Student: The target is a peptidylprolyl isomerase: MGVNVEVLSPGDGQTYPKTGQTVVVHYTGTLANGKKFDSSRDRGVPFKFKIGKGEVIKGWDQGVAQMCVGERARLTCPPEVAYGPRGHPGVIPPNATLIFDVELLKVE

The starting nanobody, numbered sequentially along its chain, is: QVQLQESGGGLVQAGGSLRLSCAVSGITGIIIVAYWYRQAPGKQRELVAIILSDGRTIYADSAKGRFTISRDNTKNTVYLQMDNLKPEDTAVYYCNALIHLKDYWGQGTQVTVSS

Predicted starting complex, target first:
């Protein structure tokens, strides 16, 4: 089972990121119980990464690739596309499903 | 690109002290959580200490009372102060960090404690 992408607000319907391009997002990540573990919105600085290159968890490489510029979506990442059985002790439990509210701001 | 580089390892006599450093470079965000792990010859890698973004720390039983993890956010550096070292602390020590959504590991630094 891979990432689930639920559109929260539509984008331009035209500009989709291609593997190797830099995408610029805002995001908020929560555990299944609603606890926030990370947010670019709290820092006020968008996050950038090269899509499709393993710079982020698999769920993001797969899920953000399905978004267009301007789109806001909820990405539900089961552990197989997130941090798996290890998790990150103290922050992400083992076998955690992660929920991300992601807004694709720009493809550069 | 993000890189983690450990330093401060070496040879020390039992009862001595070492301070390990993990310098994080290439980061445009924050370190969500950082860890020290160690792996002795023939053993599985084990967690030694955790430091969270809010400064809270968590220690393995083997490290409590002797080791102190800390971080300097202005230098993006994580430290492990190791006091009262014992021969059983001999291992390669690895820095590990979650930075945004990606997990990063250093290459390790050798700590050898002689009797």
């Amino acid at each position: 089972m891979g990432v689930n992408v639920e559109v929260l607000s539509p984008g331009d319907g035209q500009t989709y990121p291609k593997t190797g391009q830099t995408v610029v997002v805002h995001y908020t990540g929560t555990l299944a119980n609603g606890k926030k573990f990370d947010s670019s919105r709290d820092r006020g600085v968008p996050f950038k990464f090269k899509i499709g290159k393993g710079e982020v968890i698999k769920g993001w490489d797969q899920g953000v690739a399905q978004m267009c510029v301007g789109e806001r979506a909820r990405l539900t990442c089961p552990p197989e596309v997130a941090y798996g059985p290890r998790g990150h002790p103290g922050v992400i439990p083992p076998n955690a499903t992660l929920i991300f509210d992601v807004e694709l701001l720009k493809v550069e | 690109q993000v890189q983690l580089q450990e330093s401060g390892g070496g040879l020390v006599q039992a009862g001595g002290s070492l301070r390990l450093s993990c310098a994080v470079s290439g980061i445009t965000g924050i370190i969500i959580v950082a860890y020290w792990y160690r792996q002795a010859p023939g053993k599985q890698r084990e967690l030694v200490a955790i430091i969270l973004s809010d400064g809270r720390t968590i220690y393995a039983d083997s490290a409590k009372g002797r080791f102190t993890i800390s971080r300097d956010n202005t230098k993006n550096t994580v430290y492990l102060q190791m006091d009262n070292l014992k021969p059983e602390d001999t291992a390669v020590y690895y820095c590990n960090a979650l930075i945004h959504l990606k997990d990063y590991w250093g290459q390790g630094t050798q700590v050898t404690v002689s009797s």

Tutor: Every structure and binding outcome here is computed rather than measured.

Student: How does I50V+L101V+D103N affect affinity? Binder Ile50 touches target Pro89. Binder Leu101 sits against target Val56, Trp60 and Phe100, its backbone hydrogen-bonded to Tyr83. Binder Asp103 forms a salt bridge with target Arg86 and a hydrogen bond with His88.

Tutor: Predicted affinity decreases sharply. No reliable bound arrangement emerges, so the contacts cannot show which substitution is responsible.

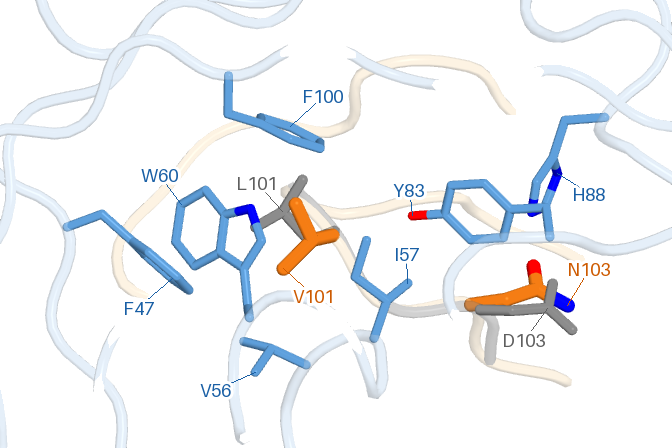
L101V and D103N near target Val56, Trp60 and His88, with old side chains gray, new ones orange and target residues blue. Only one of the repeated predictions is pictured each time, with dashes for its possible hydrogen bonds; a bond that most other predictions lack is treated as absent in the text.

Student: Is L52F likely to gain or lose affinity? The binder's CDR2 leucine rests on target Gly90.

Tutor: It is predicted to lose affinity. Phenylalanine reaches target Val91 as well as Gly90, so the contacts alone don't explain the loss.

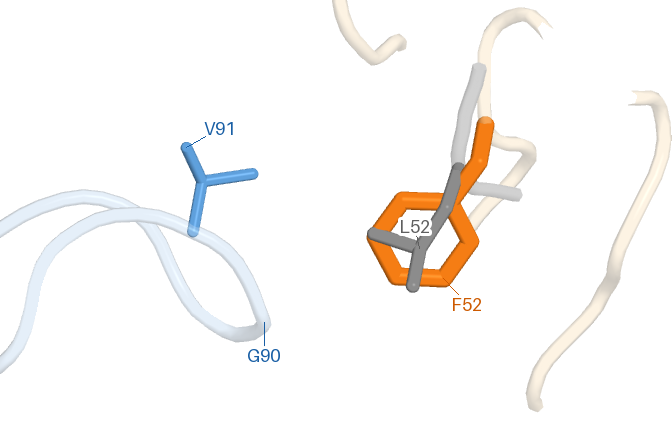
L52F beside target Gly90 and Val91.

Student: Is L98T harmful or helpful? This CDR3 leucine lies against target Tyr83 and His88.

Tutor: Very harmful, the prediction suggests, and the pose becomes uncertain. Threonine is probably too short and polar to cover those rings.

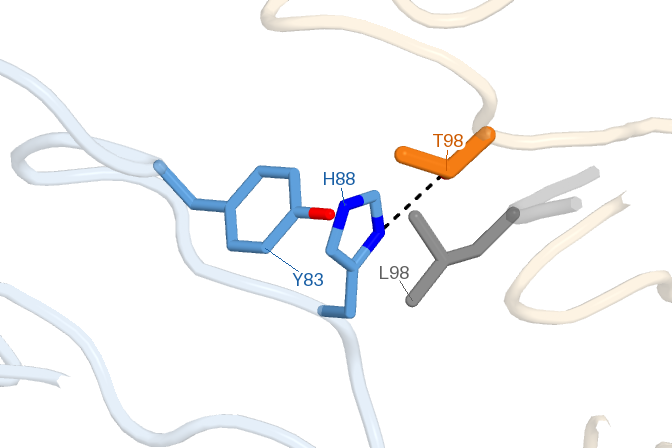
L98T beside target Tyr83 and His88.

Student: How does Y35P+L101P+D103F alter the interaction? Binder Tyr35, in CDR1, hydrogen-bonds to target His88 and the Pro89 backbone. The leucine occupies the target's Trp60 pocket, and the aspartate pairs with its Arg86.

Tutor: The modelled interaction is greatly diminished, with no dependable pose. Prolines may distort the backbone and phenylalanine cannot form a salt bridge, but their effects are inseparable here.

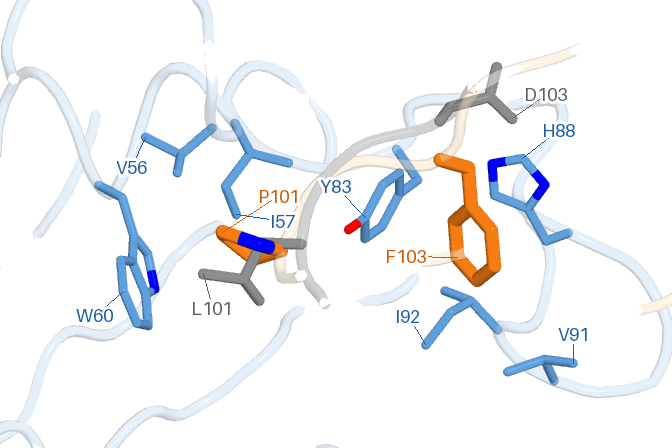
L101P and D103F near target Trp60, Tyr83 and His88.

Student: What does I30W do to affinity? This CDR1 isoleucine touches target Arg43.

Tutor: Predicted affinity increases, and this mutant becomes the baseline. Tryptophan keeps target Arg43, adds Asp38 and Ser40, and hydrogen-bonds to Asp38. Its broad ring probably covers this polar patch better.

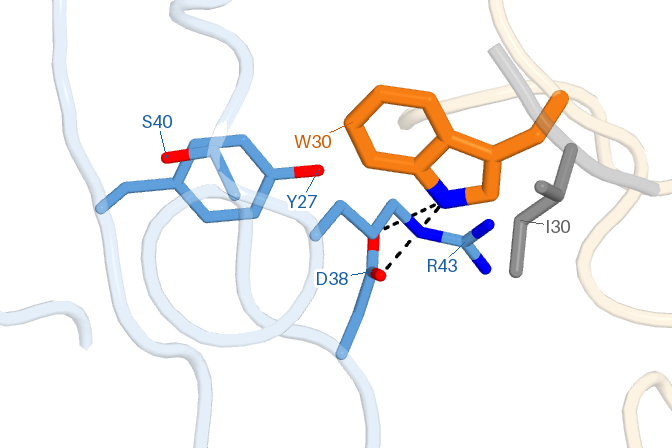
I30W among target Asp38, Ser40 and Arg43.

Student: Would H100E gain or lose affinity? Binder His100, in CDR3, leans on target Phe47.

Tutor: Likely neither; predicted affinity holds, and the baseline stays. Glutamate keeps target Phe47, hydrogen-bonds to Tyr27 and forms a salt bridge with Arg43. However, binder Trp30 loses target Asp38 and Ser40, which may cancel the gain.

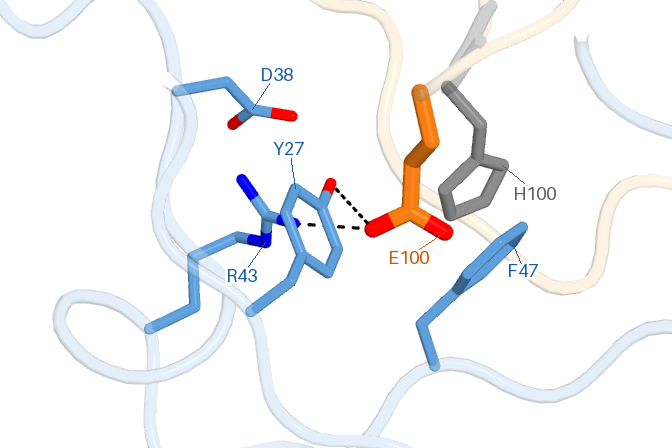
H100E among target Tyr27, Arg43 and Phe47.

Student: Does W30I+I32S+K102R help or harm? Binder Trp30 and Ile32 both touch target Asp38. Binder Lys102, in CDR3, lies along target Glu55 and hydrogen-bonds to the Gly54 backbone.

Tutor: It harms predicted binding. Arginine contacts target Glu55 and Val56, bonding to the Glu55 backbone, but neither new CDR1 residue keeps a stable contact. Losing that packing is a plausible cause.

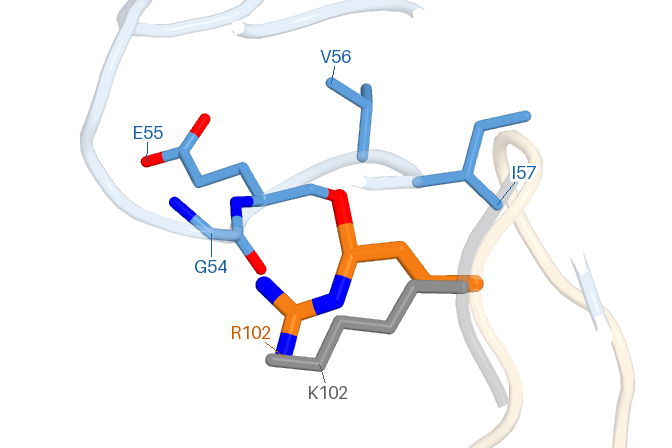
K102R beside target Gly54, Glu55 and Val56.

Student: How does W30Y+L101I+K102R change the interaction? On the target, the tryptophan covers Asp38, Ser40 and Arg43, the leucine occupies the Trp60 pocket, and the lysine meets Gly54 and Glu55.

Tutor: It leaves the predicted strength about the same, so the baseline stands. Tyrosine keeps only target Arg43, isoleucine trades target Phe100 for Tyr27 and Ile57, and arginine adds target Val56. Binder His100 also gains a hydrogen bond to target Arg43. Gains and losses may balance.

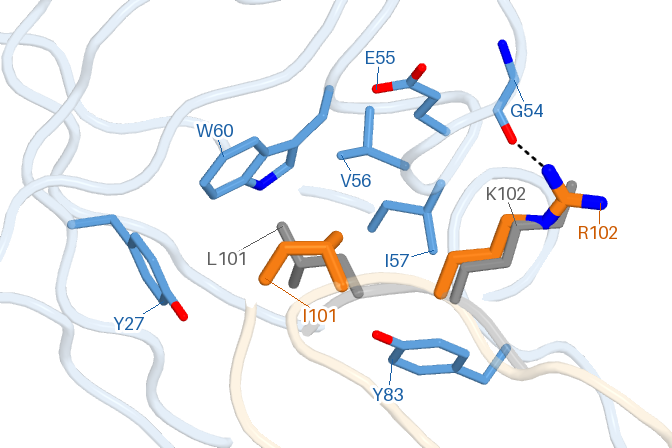
L101I and K102R near target Tyr27, Glu55, Val56 and Trp60.

Student: What is the effect of I32E on affinity? This CDR1 isoleucine sits against target Asp38.

Tutor: Computed affinity falls steeply. Glutamate puts a negative charge beside target Asp38, and the two probably repel. Binder Trp30 also loses its hold on target Asp38 and Ser40.

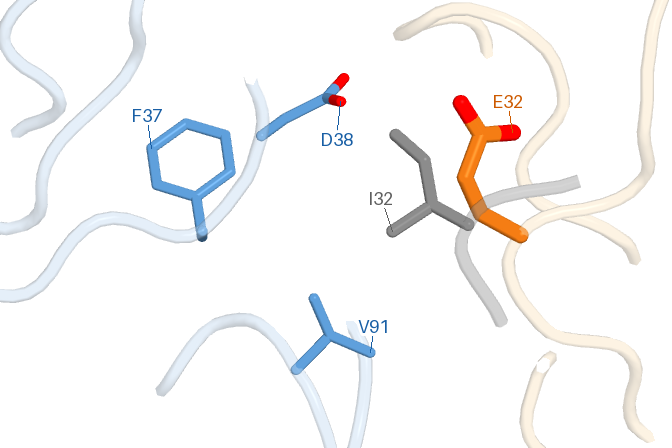
I32E near target Phe37, Asp38 and Val91.

Student: Should Y35W gain or lose affinity? The tyrosine nestles against target His88 and Pro89, hydrogen-bonding to both.

Tutor: It is expected to lose a great deal. Tryptophan still touches target His88 and bonds to the Pro89 backbone, but loses the His88 bond and Pro89 packing. Binder Asn96 loses its bond to target Arg86, and binder Trp30 its packing against target Asp38. The larger ring may shift the whole fit.

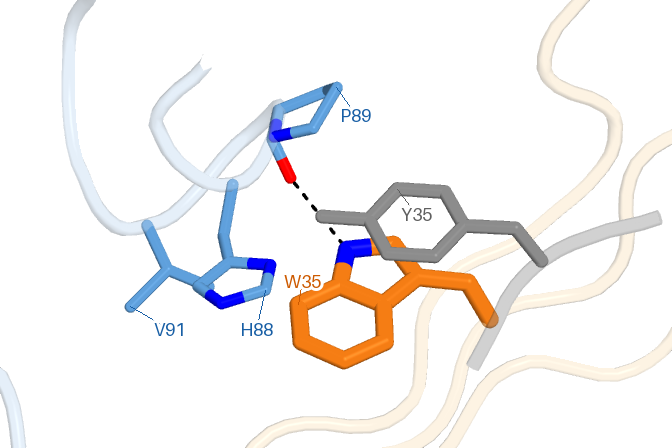
Y35W beside target His88, Pro89 and Val91.

Student: Is D103Q helpful or harmful? This CDR3 aspartate pairs with target Arg86 and hydrogen-bonds to His88.

Tutor: Very harmful, going by the prediction. Glutamine merely touches target His88, while hydrogen bonds vanish between binder Tyr35 and target His88, and between binder Asn96 and target Arg86. The negative charge probably organizes this network.

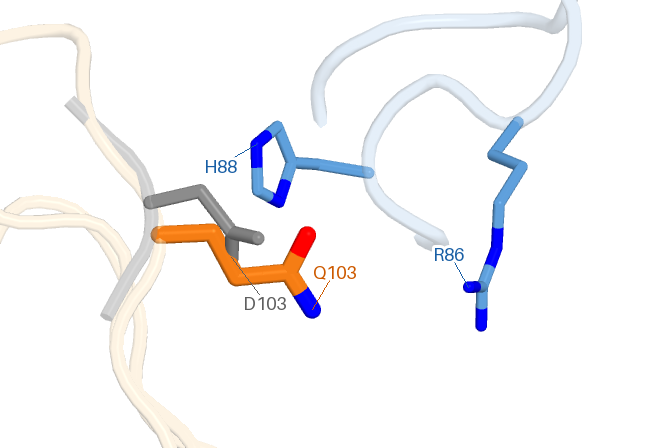
D103Q beside target Arg86 and His88.

Student: What does V33Y+L52I+L98A do to the interaction? Binder Val33, in CDR1, touches target Val91; binder Leu52 meets target Gly90; and binder Leu98 covers target Tyr83 and His88.

Tutor: The predicted interaction is much diminished, and the binder has no settled placement. Alanine may leave a gap and tyrosine may crowd the target's loop, but no substitution is isolated.

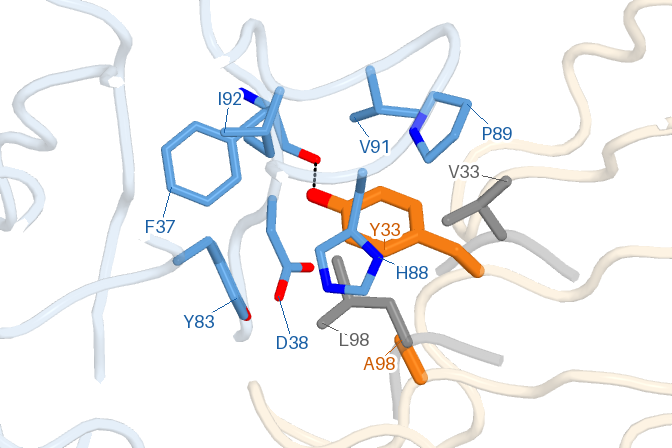
V33Y and L98A near target Tyr83, His88 and Val91.

Student: How does L101W affect affinity? The leucine fits against target Val56, Trp60 and Phe100.

Tutor: Predicted affinity drops greatly. The backbone bond to target Tyr83 survives, but tryptophan leaves those three partners for target Tyr27, Phe37, Asp38 and Tyr83, hydrogen-bonding to Tyr27. Binder Trp30 also stops packing against target Asp38. The ring seems too bulky to sit where leucine does.

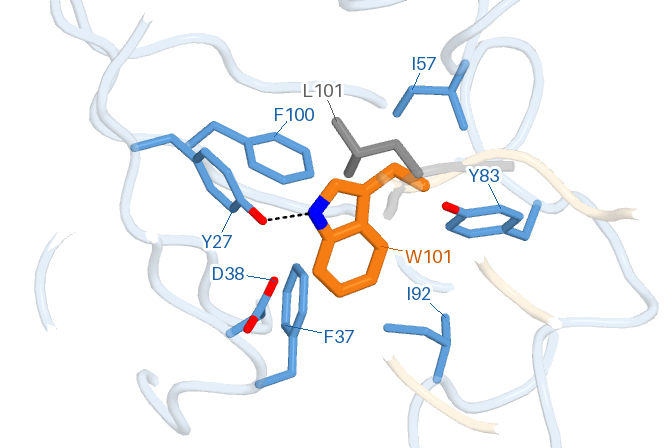
L101W among target Tyr27, Phe37, Asp38 and Tyr83.

Student: Is Y35F+L52I+K102R likely to gain or lose affinity? On the target, the tyrosine bonds to His88 and Pro89, the leucine touches Gly90, and the lysine meets Gly54 and Glu55.

Tutor: A large loss is predicted, without a trustworthy pose. Phenylalanine lacks tyrosine's hydrogen-bonding hydroxyl, a plausible cause, though the other substitutions may contribute.

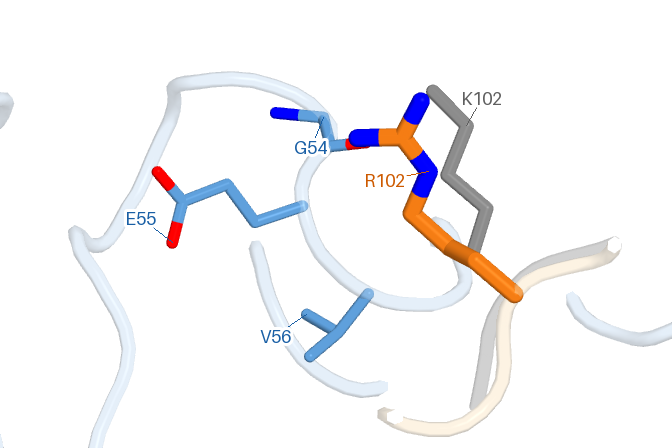
K102R near target Gly54, Glu55 and Val56.

Student: Is W30Q harmful or helpful? The tryptophan spans target Asp38, Ser40 and Arg43.

Tutor: Harmful, as modelled. Glutamine retains only target Arg43, and a flexible polar chain probably offers it less packing surface than a ring.

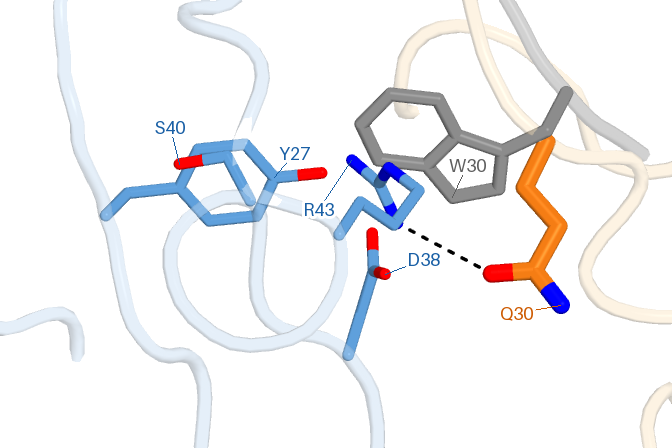
W30Q near target Asp38, Ser40 and Arg43.

Student: How does D103N alone alter the interaction? The aspartate engages target Arg86 and His88.

Tutor: The computed interaction is diminished. Asparagine still touches target His88 but loses that hydrogen bond and the salt bridge, and binder Asn96 releases target Arg86. Since the shape hardly changes, charge is probably what matters.

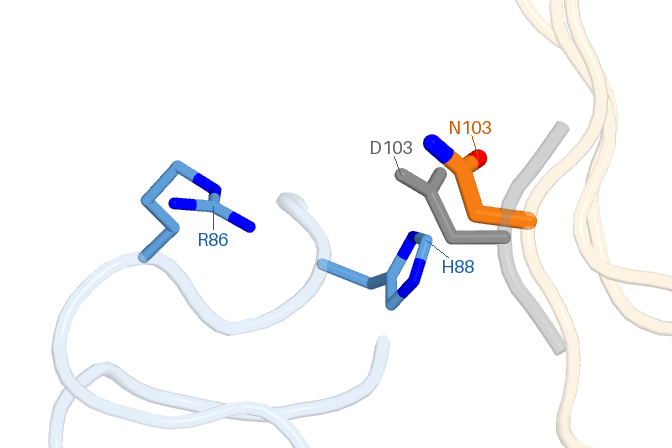
D103N beside target Arg86 and His88.

Student: What happens to affinity with L52F+L98Y+L101Y? These leucines meet, respectively, the target's Gly90, its Tyr83 and His88, and its Trp60 pocket.

Tutor: Predicted affinity decreases severely, and no convincing complex forms. The added rings may overcrowd the interface, although there are no reliable contacts to confirm that.

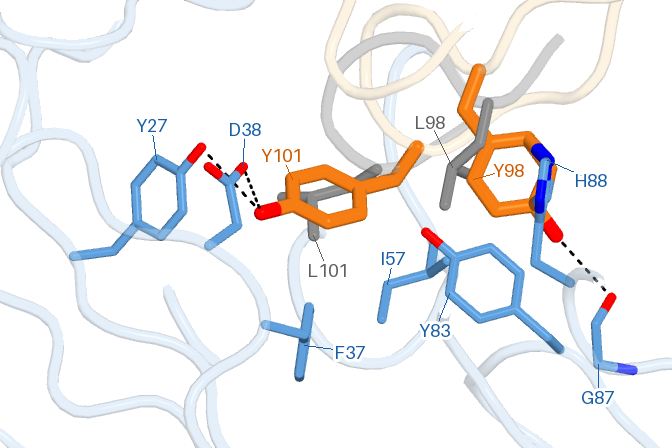
L101Y and L98Y near target Tyr27, Tyr83 and His88.

Student: Would W30Y+H100Q+K102R gain or lose affinity? On the target, the tryptophan covers Asp38, Ser40 and Arg43, the histidine touches Phe47, and the lysine meets Gly54 and Glu55.

Tutor: It is predicted to gain, and all three substitutions enter the baseline. Tyrosine rests on target Arg43 and arginine on target Glu55. Glutamine keeps target Phe47 and hydrogen-bonds to Tyr27, and binder Leu101 now reaches both. Glutamine may be the key, since the other two give no gain alongside L101I, but it is never tested alone.

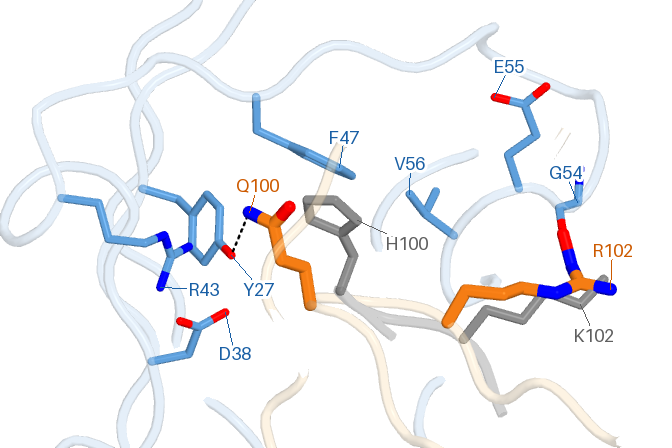
K102R and H100Q near target Tyr27, Phe47 and Glu55.

Student: Does L101I help or harm? The leucine now contacts target Tyr27, Phe47, Val56, Ile57, Trp60 and Phe100, with its backbone bonded to Tyr83.

Tutor: It helps predicted binding and joins the baseline. Isoleucine keeps all those partners except target Phe100, while binder Tyr35 loses its hydrogen bond to target His88. The contacts don't explain the gain; perhaps isoleucine's branching suits the pocket in this background.

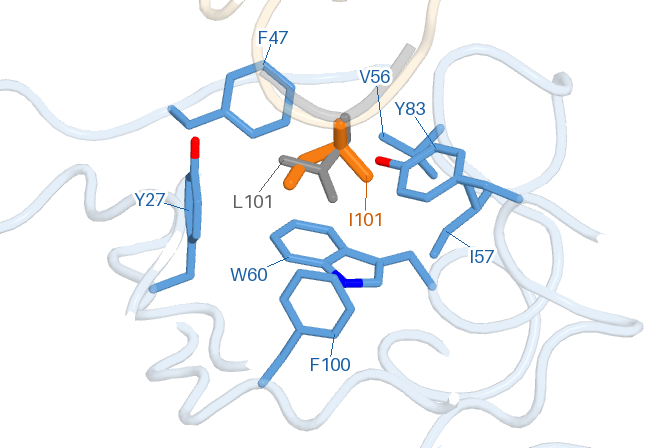
L101I among target Tyr27, Phe47, Val56, Ile57 and Trp60.

Student: Which design is best overall?

Tutor: This baseline, which carries I30Y+H100Q+L101I+K102R relative to the start. It is predicted to bind far better, with a confidently modelled interface: QVQLQESGGGLVQAGGSLRLSCAVSGITGYIIVAYWYRQAPGKQRELVAIILSDGRTIYADSAKGRFTISRDNTKNTVYLQMDNLKPEDTAVYYCNALIQIRDYWGQGTQVTVSS

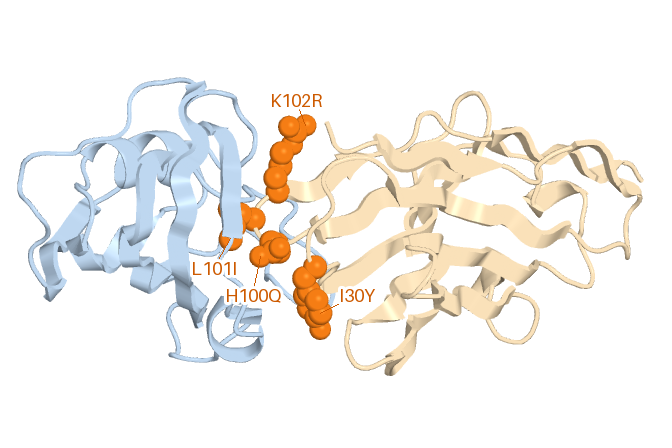
The final complex, with the target pale blue, the binder pale orange and side chains that differ from the start as orange spheres.

Student: What does this target want from a binder?

Tutor: The predictions favor a medium-sized aliphatic residue at binder position 101, isoleucine in the best design, for the pocket around target Val56 and Trp60. Along the target loop from Tyr83 to Val91, they favor keeping the binder's negatively charged Asp103, hydrophobic Leu98 and Leu52, and Tyr35 with its hydrogen bond to the target backbone.

They also favor an aromatic ring at binder position 30 against target Arg43. Binder Gln100, bonding to target Tyr27, and binder Arg102, lying along target Glu55, are supported only in combination with binder Tyr30.

On the binder, they argue against a negative charge at 32, a neutral replacement at 103, a small side chain at 98, and bulkier rings at 35, 52 or 101, even when those rings make new contacts.